Target, the ribonuclease P protein component from Bacteroidales: MDNEHRYFFKKEEKLTGEKRVESLFTEGKSFVAYPLRVVYIERSSQNPEAPKILISIPKKRIRSAIKRNRLKRLTREAYRLNKHILNEVSGGNFGSLEIAFVYVKDELTDFTAVEKGMRKALFEIKKNLESSRE

Starting design, an 86-residue minibinder: QEFNSISEEDAEIVLKDALKKNKKEYKKMSKDKDFTLDKFIEYLIGYLKDLLGKKLAERMAEFISSNEKLFKRELDKVMEEEDDEQ

In silico complex, binder last:
Amino acid sequence: MDNEHRYFFKKEEKLTGEKRVESLFTEGKSFVAYPLRVVYIERSSQNPEAPKILISIPKKRIRSAIKRNRLKRLTREAYRLNKHILNEVSGGNFGSLEIAFVYVKDELTDFTAVEKGMRKALFEIKKNLESSRE
Amino acid sequence: QEFNSISEEDAEIVLKDALKKNKKEYKKMSKDKDFTLDKFIEYLIGYLKDLLGKKLAERMAEFISSNEKLFKRELDKVMEEEDDEQ
Repeated sequence: MDNEHRYFFKKEEKLTGEKRVESLFTEGKSFVAYPLRVVYIERSSQNPEAPKILISIPKKRIRSAIKRNRLKRLTREAYRLNKHILNEVSGGNFGSLEIAFVYVKDELTDFTAVEKGMRKALFEIKKNLESSRE
Repeated sequence: QEFNSISEEDAEIVLKDALKKNKKEYKKMSKDKDFTLDKFIEYLIGYLKDLLGKKLAERMAEFISSNEKLFKRELDKVMEEEDDEQ
């Protein structure tokens, strides 16, 4: 009925905690879905939780803070509109997902390019989760 | 395995971007009388390690090694472009 709620990005969906983030980058699986580097891990959880994400626009790649904030907003929006892909995993359940999206391009790009990469990332995570359950 | 990969499509895009970003360094290195293309490839893989982390950069190194014609063609394209990068 109201599809707007399906696309909300909530506070509990933010990955926080210095040790948690370090653990993700150390232990996580990684791949490229250009213009994003994607790192993710499925944690054991007795209760289903929404995925927690981190968006990183490295200062080394994009020096302007205004441009980094714009890219962060575009990436967050692309995630918000497409995160439902993760709800389509066979069996309907997954553990607690932690995902980092790291921008790897040295200049701005538009929403279409970011969304294409985001969709590729989410479908790849979905595929890998389904494979691990077989 | 299916969990540590870069598609050939994305690898090609990443390579093209890396070559564009490092055009000036290639020009500088190529003037050295001891220059070899392998020396530039080693430099480029170092750049890719910083960009993607070690594991994905190793995948890119394999891609470059397996696609030498593509690498040389894309490098030639970057060198034929005008130096106006703005």

The site includes the target's strand residues Ser30 to Ala33 and Arg37, loop residues Tyr34, Lys60, Arg61 and Val104 to Asp106, and a helical face carrying Lys116, Lys120 and Asn128. All structures and binding outcomes here come from computation, not experiment. Each design is built on and compared with the current lead, initially the starting design.

## Binder position 14

What happens when Val14 in helix 1 becomes arginine?

Prediction: V14R is predicted to impair binding severely. Valine only grazes the target's Val32 and Tyr34, and with arginine no reliable complex is modelled. A long, charged side chain probably suits this hydrophobic spot poorly.

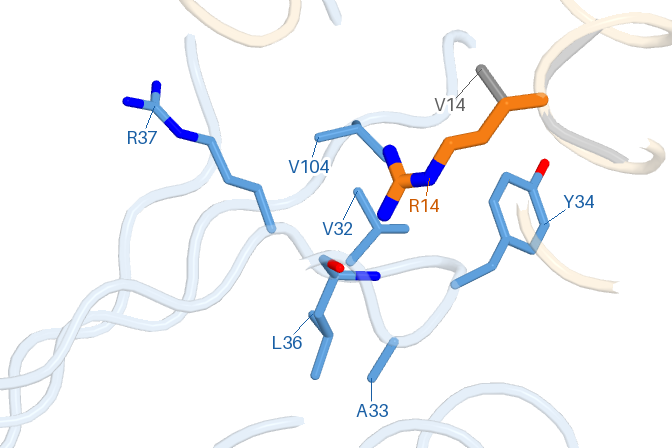
V14R overlaid on the lead's pose near target Val32 and Tyr34, with the old side chain gray, the new one orange and target residues blue. The close-ups each come from a single predicted structure, whose polar contacts are dashed; only those that persist from model to model count as bonds in the text.

## Binder position 2

Does reversing the charge of Glu2 matter?

Prediction: E2K is predicted to be neutral. Either loop residue merely brushes the target's Asn128. Binder Asp10 gains a hydrogen bond to the target's Tyr34 backbone, but the lead stays unchanged.

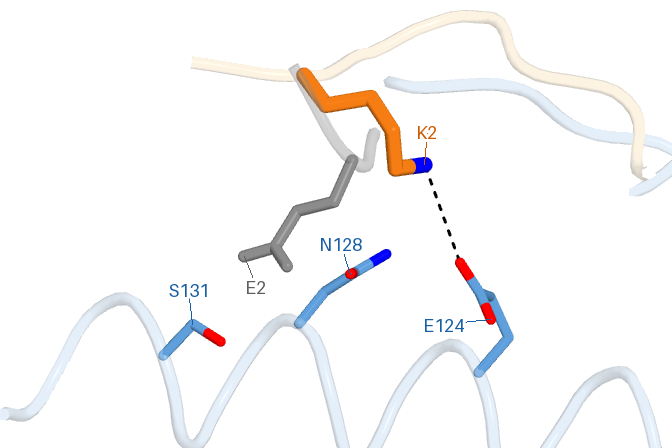
E2K near target Glu124 and Asn128.

## Binder position 50

How does tyrosine fare in place of Asp50 in helix 2?

Prediction: D50Y is predicted to be highly deleterious. Aspartate forms salt bridges with the target's Lys60 and Arg61. Tyrosine cannot pair with those charges, which may explain why no dependable pose emerges.

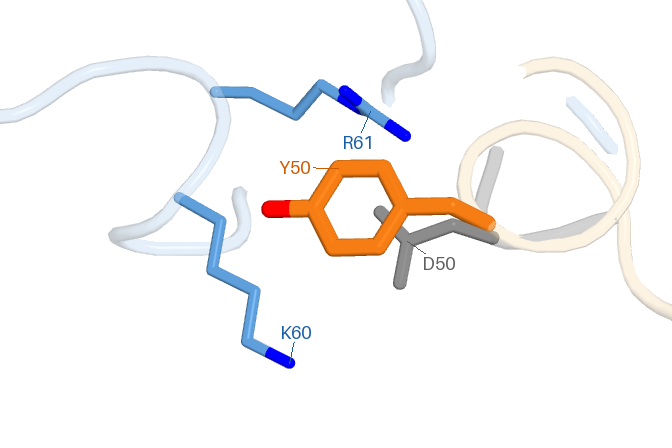
D50Y beside target Lys60 and Arg61.

## Binder position 5

What follows from swapping loop residue Ser5 for glutamate?

Prediction: S5E is predicted to improve binding. Serine skims the target's Ser30 to Val32, whereas glutamate makes a backbone-to-backbone hydrogen bond with Val32, suggesting a better-seated loop. Binder Phe3 now packs against target Asn128, and Asp10 bonds to the Tyr34 backbone. This design becomes the current lead.

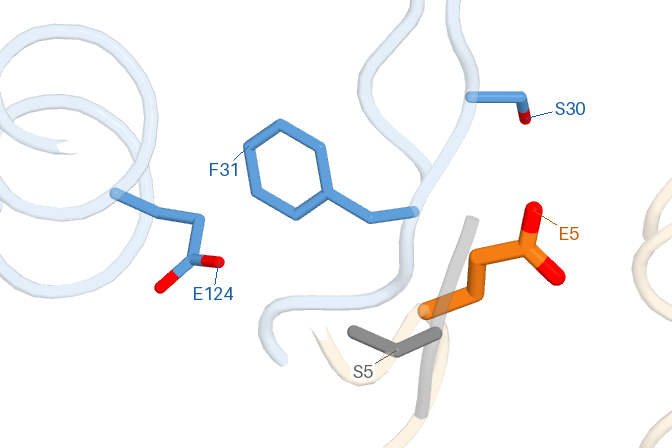
S5E near target Ser30, Phe31 and Glu124.

## Binder position 51

What does glutamine do in place of Leu51 in helix 2?

Prediction: L51Q is predicted to impair binding. Both residues rest against the target's Arg61 and Val104, and glutamine adds a hydrogen bond to the Val104 backbone. However, binder Asp10 stops packing against target Tyr34. The new bond may not repay the cost of putting a polar group where leucine sat.

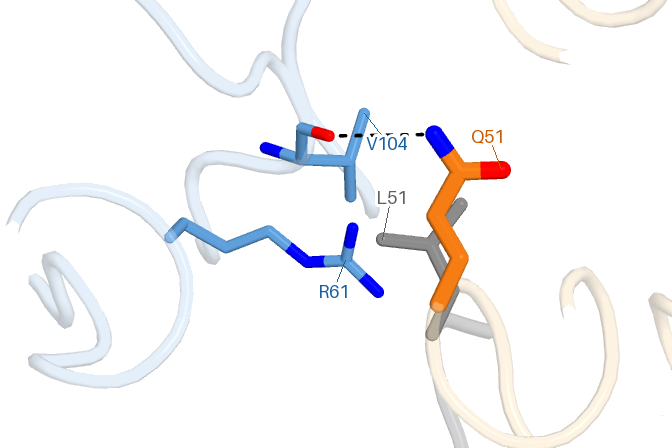
L51Q beside target Arg61 and Val104.

## Binder positions 2 and 21

What if Glu2 becomes tryptophan and Lys21 becomes methionine?

Prediction: Together, E2W and K21M are predicted to be strongly deleterious, leaving no trustworthy pose. Glu2 has no lasting target contact, while Lys21 in helix 1 lies against the target's Asp106. Losing a positive charge there could matter, but neither swap is tested alone.

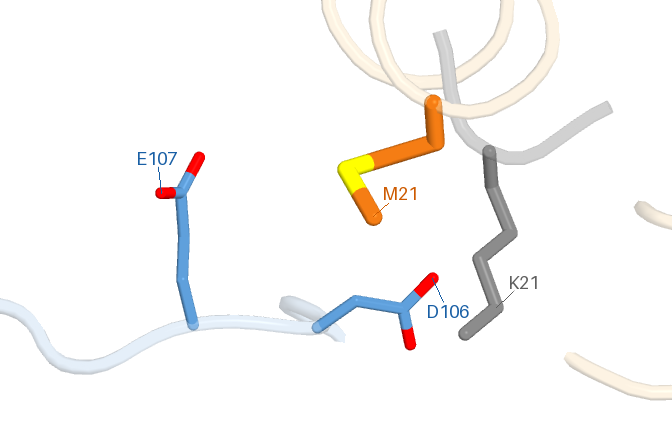
K21M near target Asp106 and Glu107.

## Binder position 5

How does isoleucine compare with the lead's Glu5?

Prediction: E5I is predicted to be deleterious. The backbone bond to target Val32 survives, but binder Phe3 shifts from target Asn128 to Lys29, and binder Lys21 leaves target Asp106. Isoleucine, branched close to the backbone, may reposition the loop.

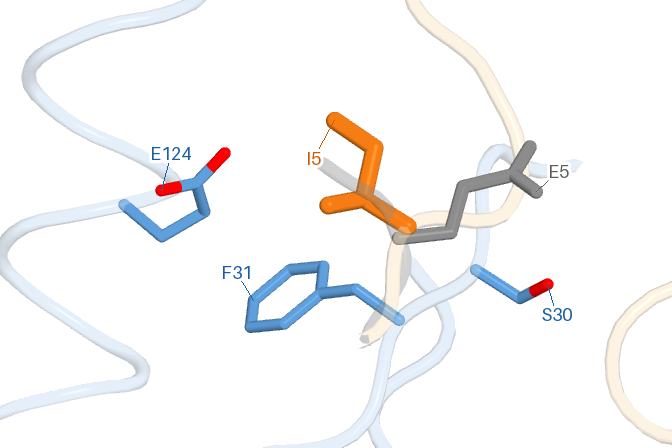
E5I near target Ser30, Phe31 and Glu124.

## Binder position 10

What is the effect of leucine replacing Asp10 in helix 1?

Prediction: D10L is predicted to impair binding greatly. Aspartate packs against the target's Val32 and Tyr34, hydrogen-bonds to the Tyr34 backbone and forms a salt bridge with Lys120. Leucine's side chain can make neither polar interaction, and no reliable pose is found.

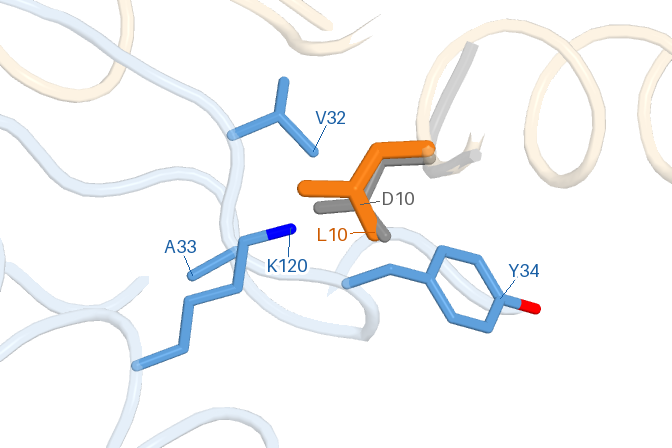
D10L overlaid on the lead's pose near target Val32, Tyr34 and Lys120.

## Binder position 56

What happens when Leu56 in helix 3 becomes glycine?

Prediction: L56G is predicted to be very deleterious. Leucine covers the target's Ser30, Phe31, Val32 and Arg37, while glycine keeps no steady contact. Binder Ser7 also loses its hydrogen bond to target Lys120. New salt bridges from binder Glu9 and Asp17 apparently cannot make up for the missing packing.

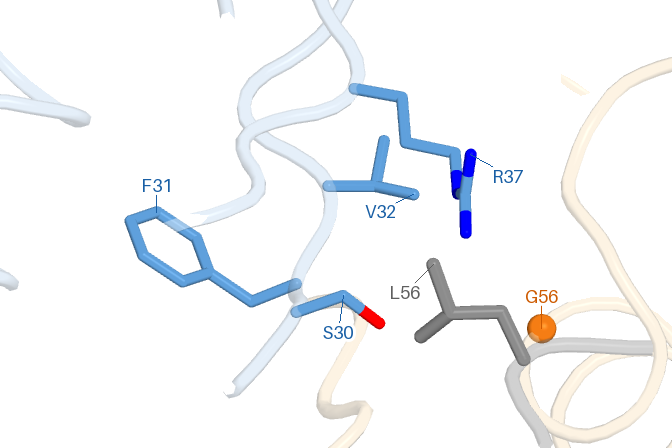
L56G beside target Ser30, Phe31, Val32 and Arg37.

## Binder positions 13 and 53

How do valine at Ile13 and histidine at Gly53 fare together?

Prediction: I13V with G53H is predicted to impair binding sharply, and the pose becomes uncertain. Ile13 in helix 1 leans on the target's Tyr34, and loop residue Gly53 just reaches Arg37. Valine may be too short, or histidine may strain the loop; the effects cannot be separated.

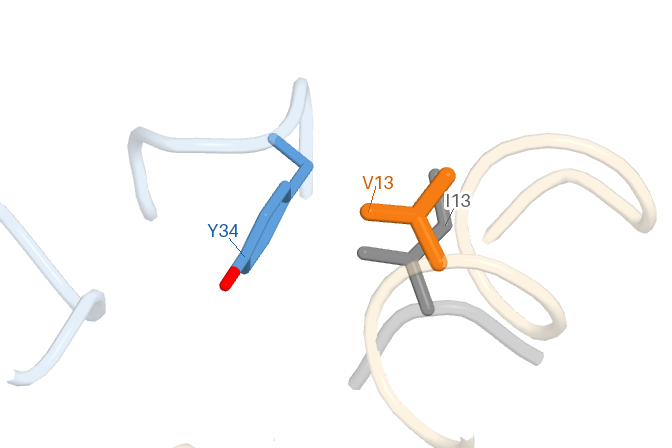
I13V beside target Tyr34.

## Binder positions 9 and 10

What if Glu9 becomes arginine and Asp10 becomes serine?

Prediction: The pair E9R and D10S is predicted to be severely deleterious, with no credible complex. Glu9 sits at the edge of the target's Lys116, and Asp10 pairs with Lys120. Removing both acids and adding a base plausibly clashes with these lysines, though neither swap can be singled out.

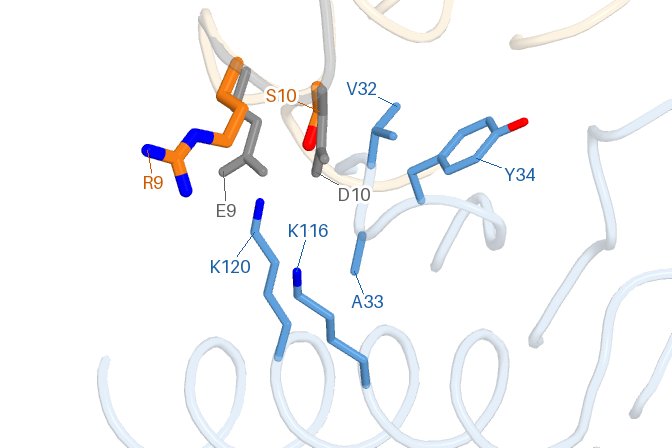
E9R and D10S overlaid on the lead's pose near target Tyr34, Lys116 and Lys120.

## Binder position 14

What does leucine do in place of Val14?

Prediction: V14L is predicted to be beneficial. In the current lead, valine packs against the target's Tyr34; leucine reaches Val32 as well. Binder Tyr47 also moves its hydrogen bond from target Arg61 to Asp106. Unlike arginine, leucine adds reach without charge, which probably suits this patch. The swap joins S5E in the current lead.

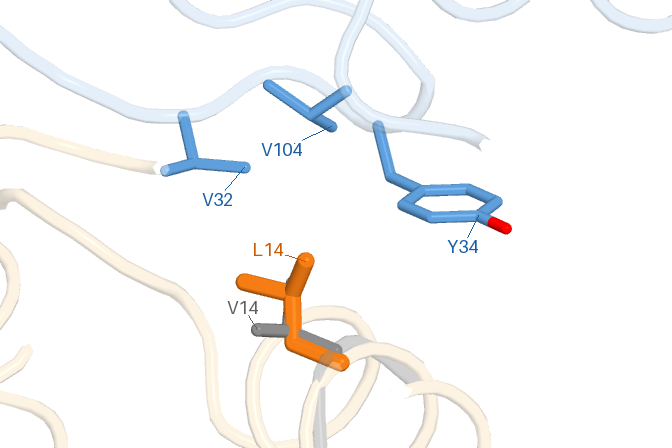
V14L beside target Val32, Tyr34 and Val104.

## Binder position 5

How does methionine compare with Glu5?

Prediction: E5M is predicted to leave binding about the same. Methionine keeps the backbone bond to target Val32, though not glutamate's packing against Phe31. The charge thus seems dispensable, and a long side chain unbranched near the backbone may be what counts. The lead keeps glutamate.

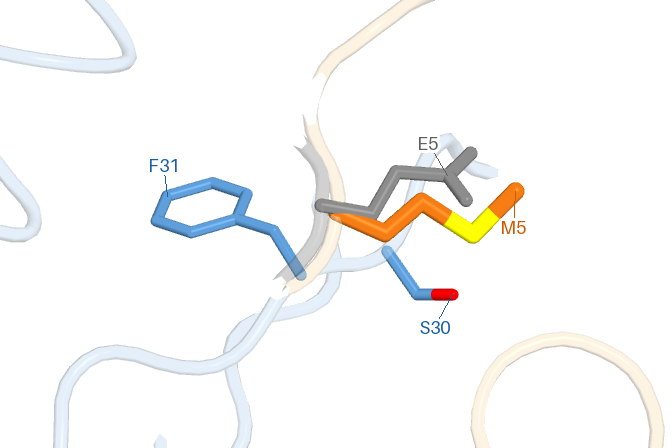
E5M near target Ser30 and Phe31.

## Binder position 10

What follows from swapping Asp10 for tyrosine?

Prediction: D10Y is predicted to impair binding drastically, yielding no dependable pose. Tyrosine can hydrogen-bond, but it is bulky and cannot replace the salt bridge to target Lys120. Every replacement tried here removes the negative charge, suggesting that this spot beside the Tyr34 backbone needs a small acid.

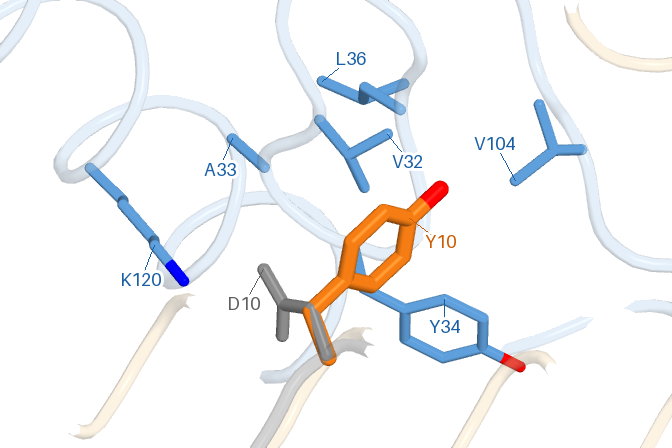
D10Y overlaid on the lead's pose near target Val32, Tyr34 and Lys120.

## Binder positions 13 and 42

What if Ile13 becomes methionine and Glu42 becomes lysine?

Prediction: I13M with E42K is predicted to improve binding. Methionine packs against the target's Tyr34 as isoleucine does, and position 42 in helix 2 has no steady target contact either way. Salt bridges appear from binder Glu9 to target Lys116 and from binder Asp17 to target Lys105. Helix 1 may sit better, but neither swap can take sole credit. Both enter the current lead.

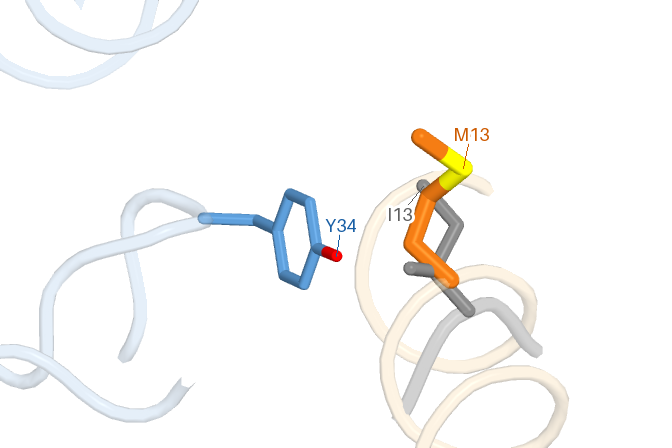
I13M beside target Tyr34.

## Binder position 52

What is the effect of glycine replacing Leu52 in helix 2?

Prediction: L52G is predicted to be highly deleterious, and no reliable pose remains. Leu52 hydrogen-bonds to the target's Arg37 through its backbone, which glycine could also do, so that contact alone does not explain the result. Leucine may hold the end of the helix in shape.

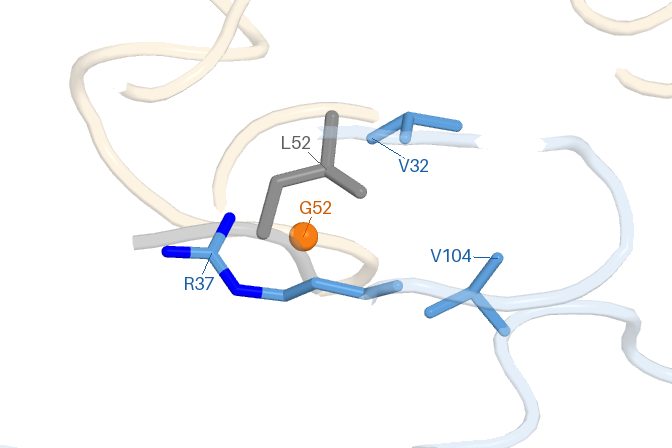
L52G near target Val32, Arg37 and Val104.

## What the target wants

The best design carries S5E, I13M, V14L and E42K: QEFNEISEEDAEMLLKDALKKNKKEYKKMSKDKDFTLDKFIKYLIGYLKDLLGKKLAERMAEFISSNEKLFKRELDKVMEEEDDEQ

It is predicted to bind far better than the starting design, with a confidently modelled interface.

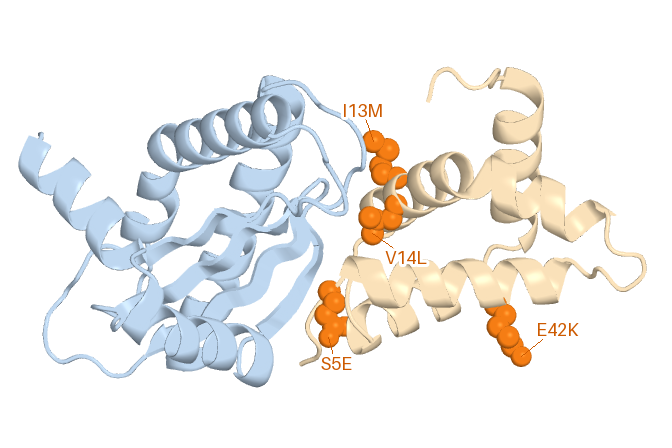
The final complex, with the target pale blue, the binder pale orange and side chains that differ from the start as orange spheres.

The predictions favor acids facing the target's basic residues, above all binder Asp10 at Lys120 and Asp50 at Lys60 and Arg61, with Glu9 and Asp17 adding salt bridges. They also favor hydrophobic packing: binder Met13 and Leu14 on target Tyr34, Leu51 on Arg61 and Val104, and Leu56 on Ser30, Phe31 and Arg37. At binder position 5, glutamate or methionine suits the backbone pairing with target Val32, while position 2 tolerates either charge.

The models argue against removing the acids at binder positions 10 and 50, or placing isoleucine at 5, arginine at 14, glutamine at 51 or glycine at 52 or 56.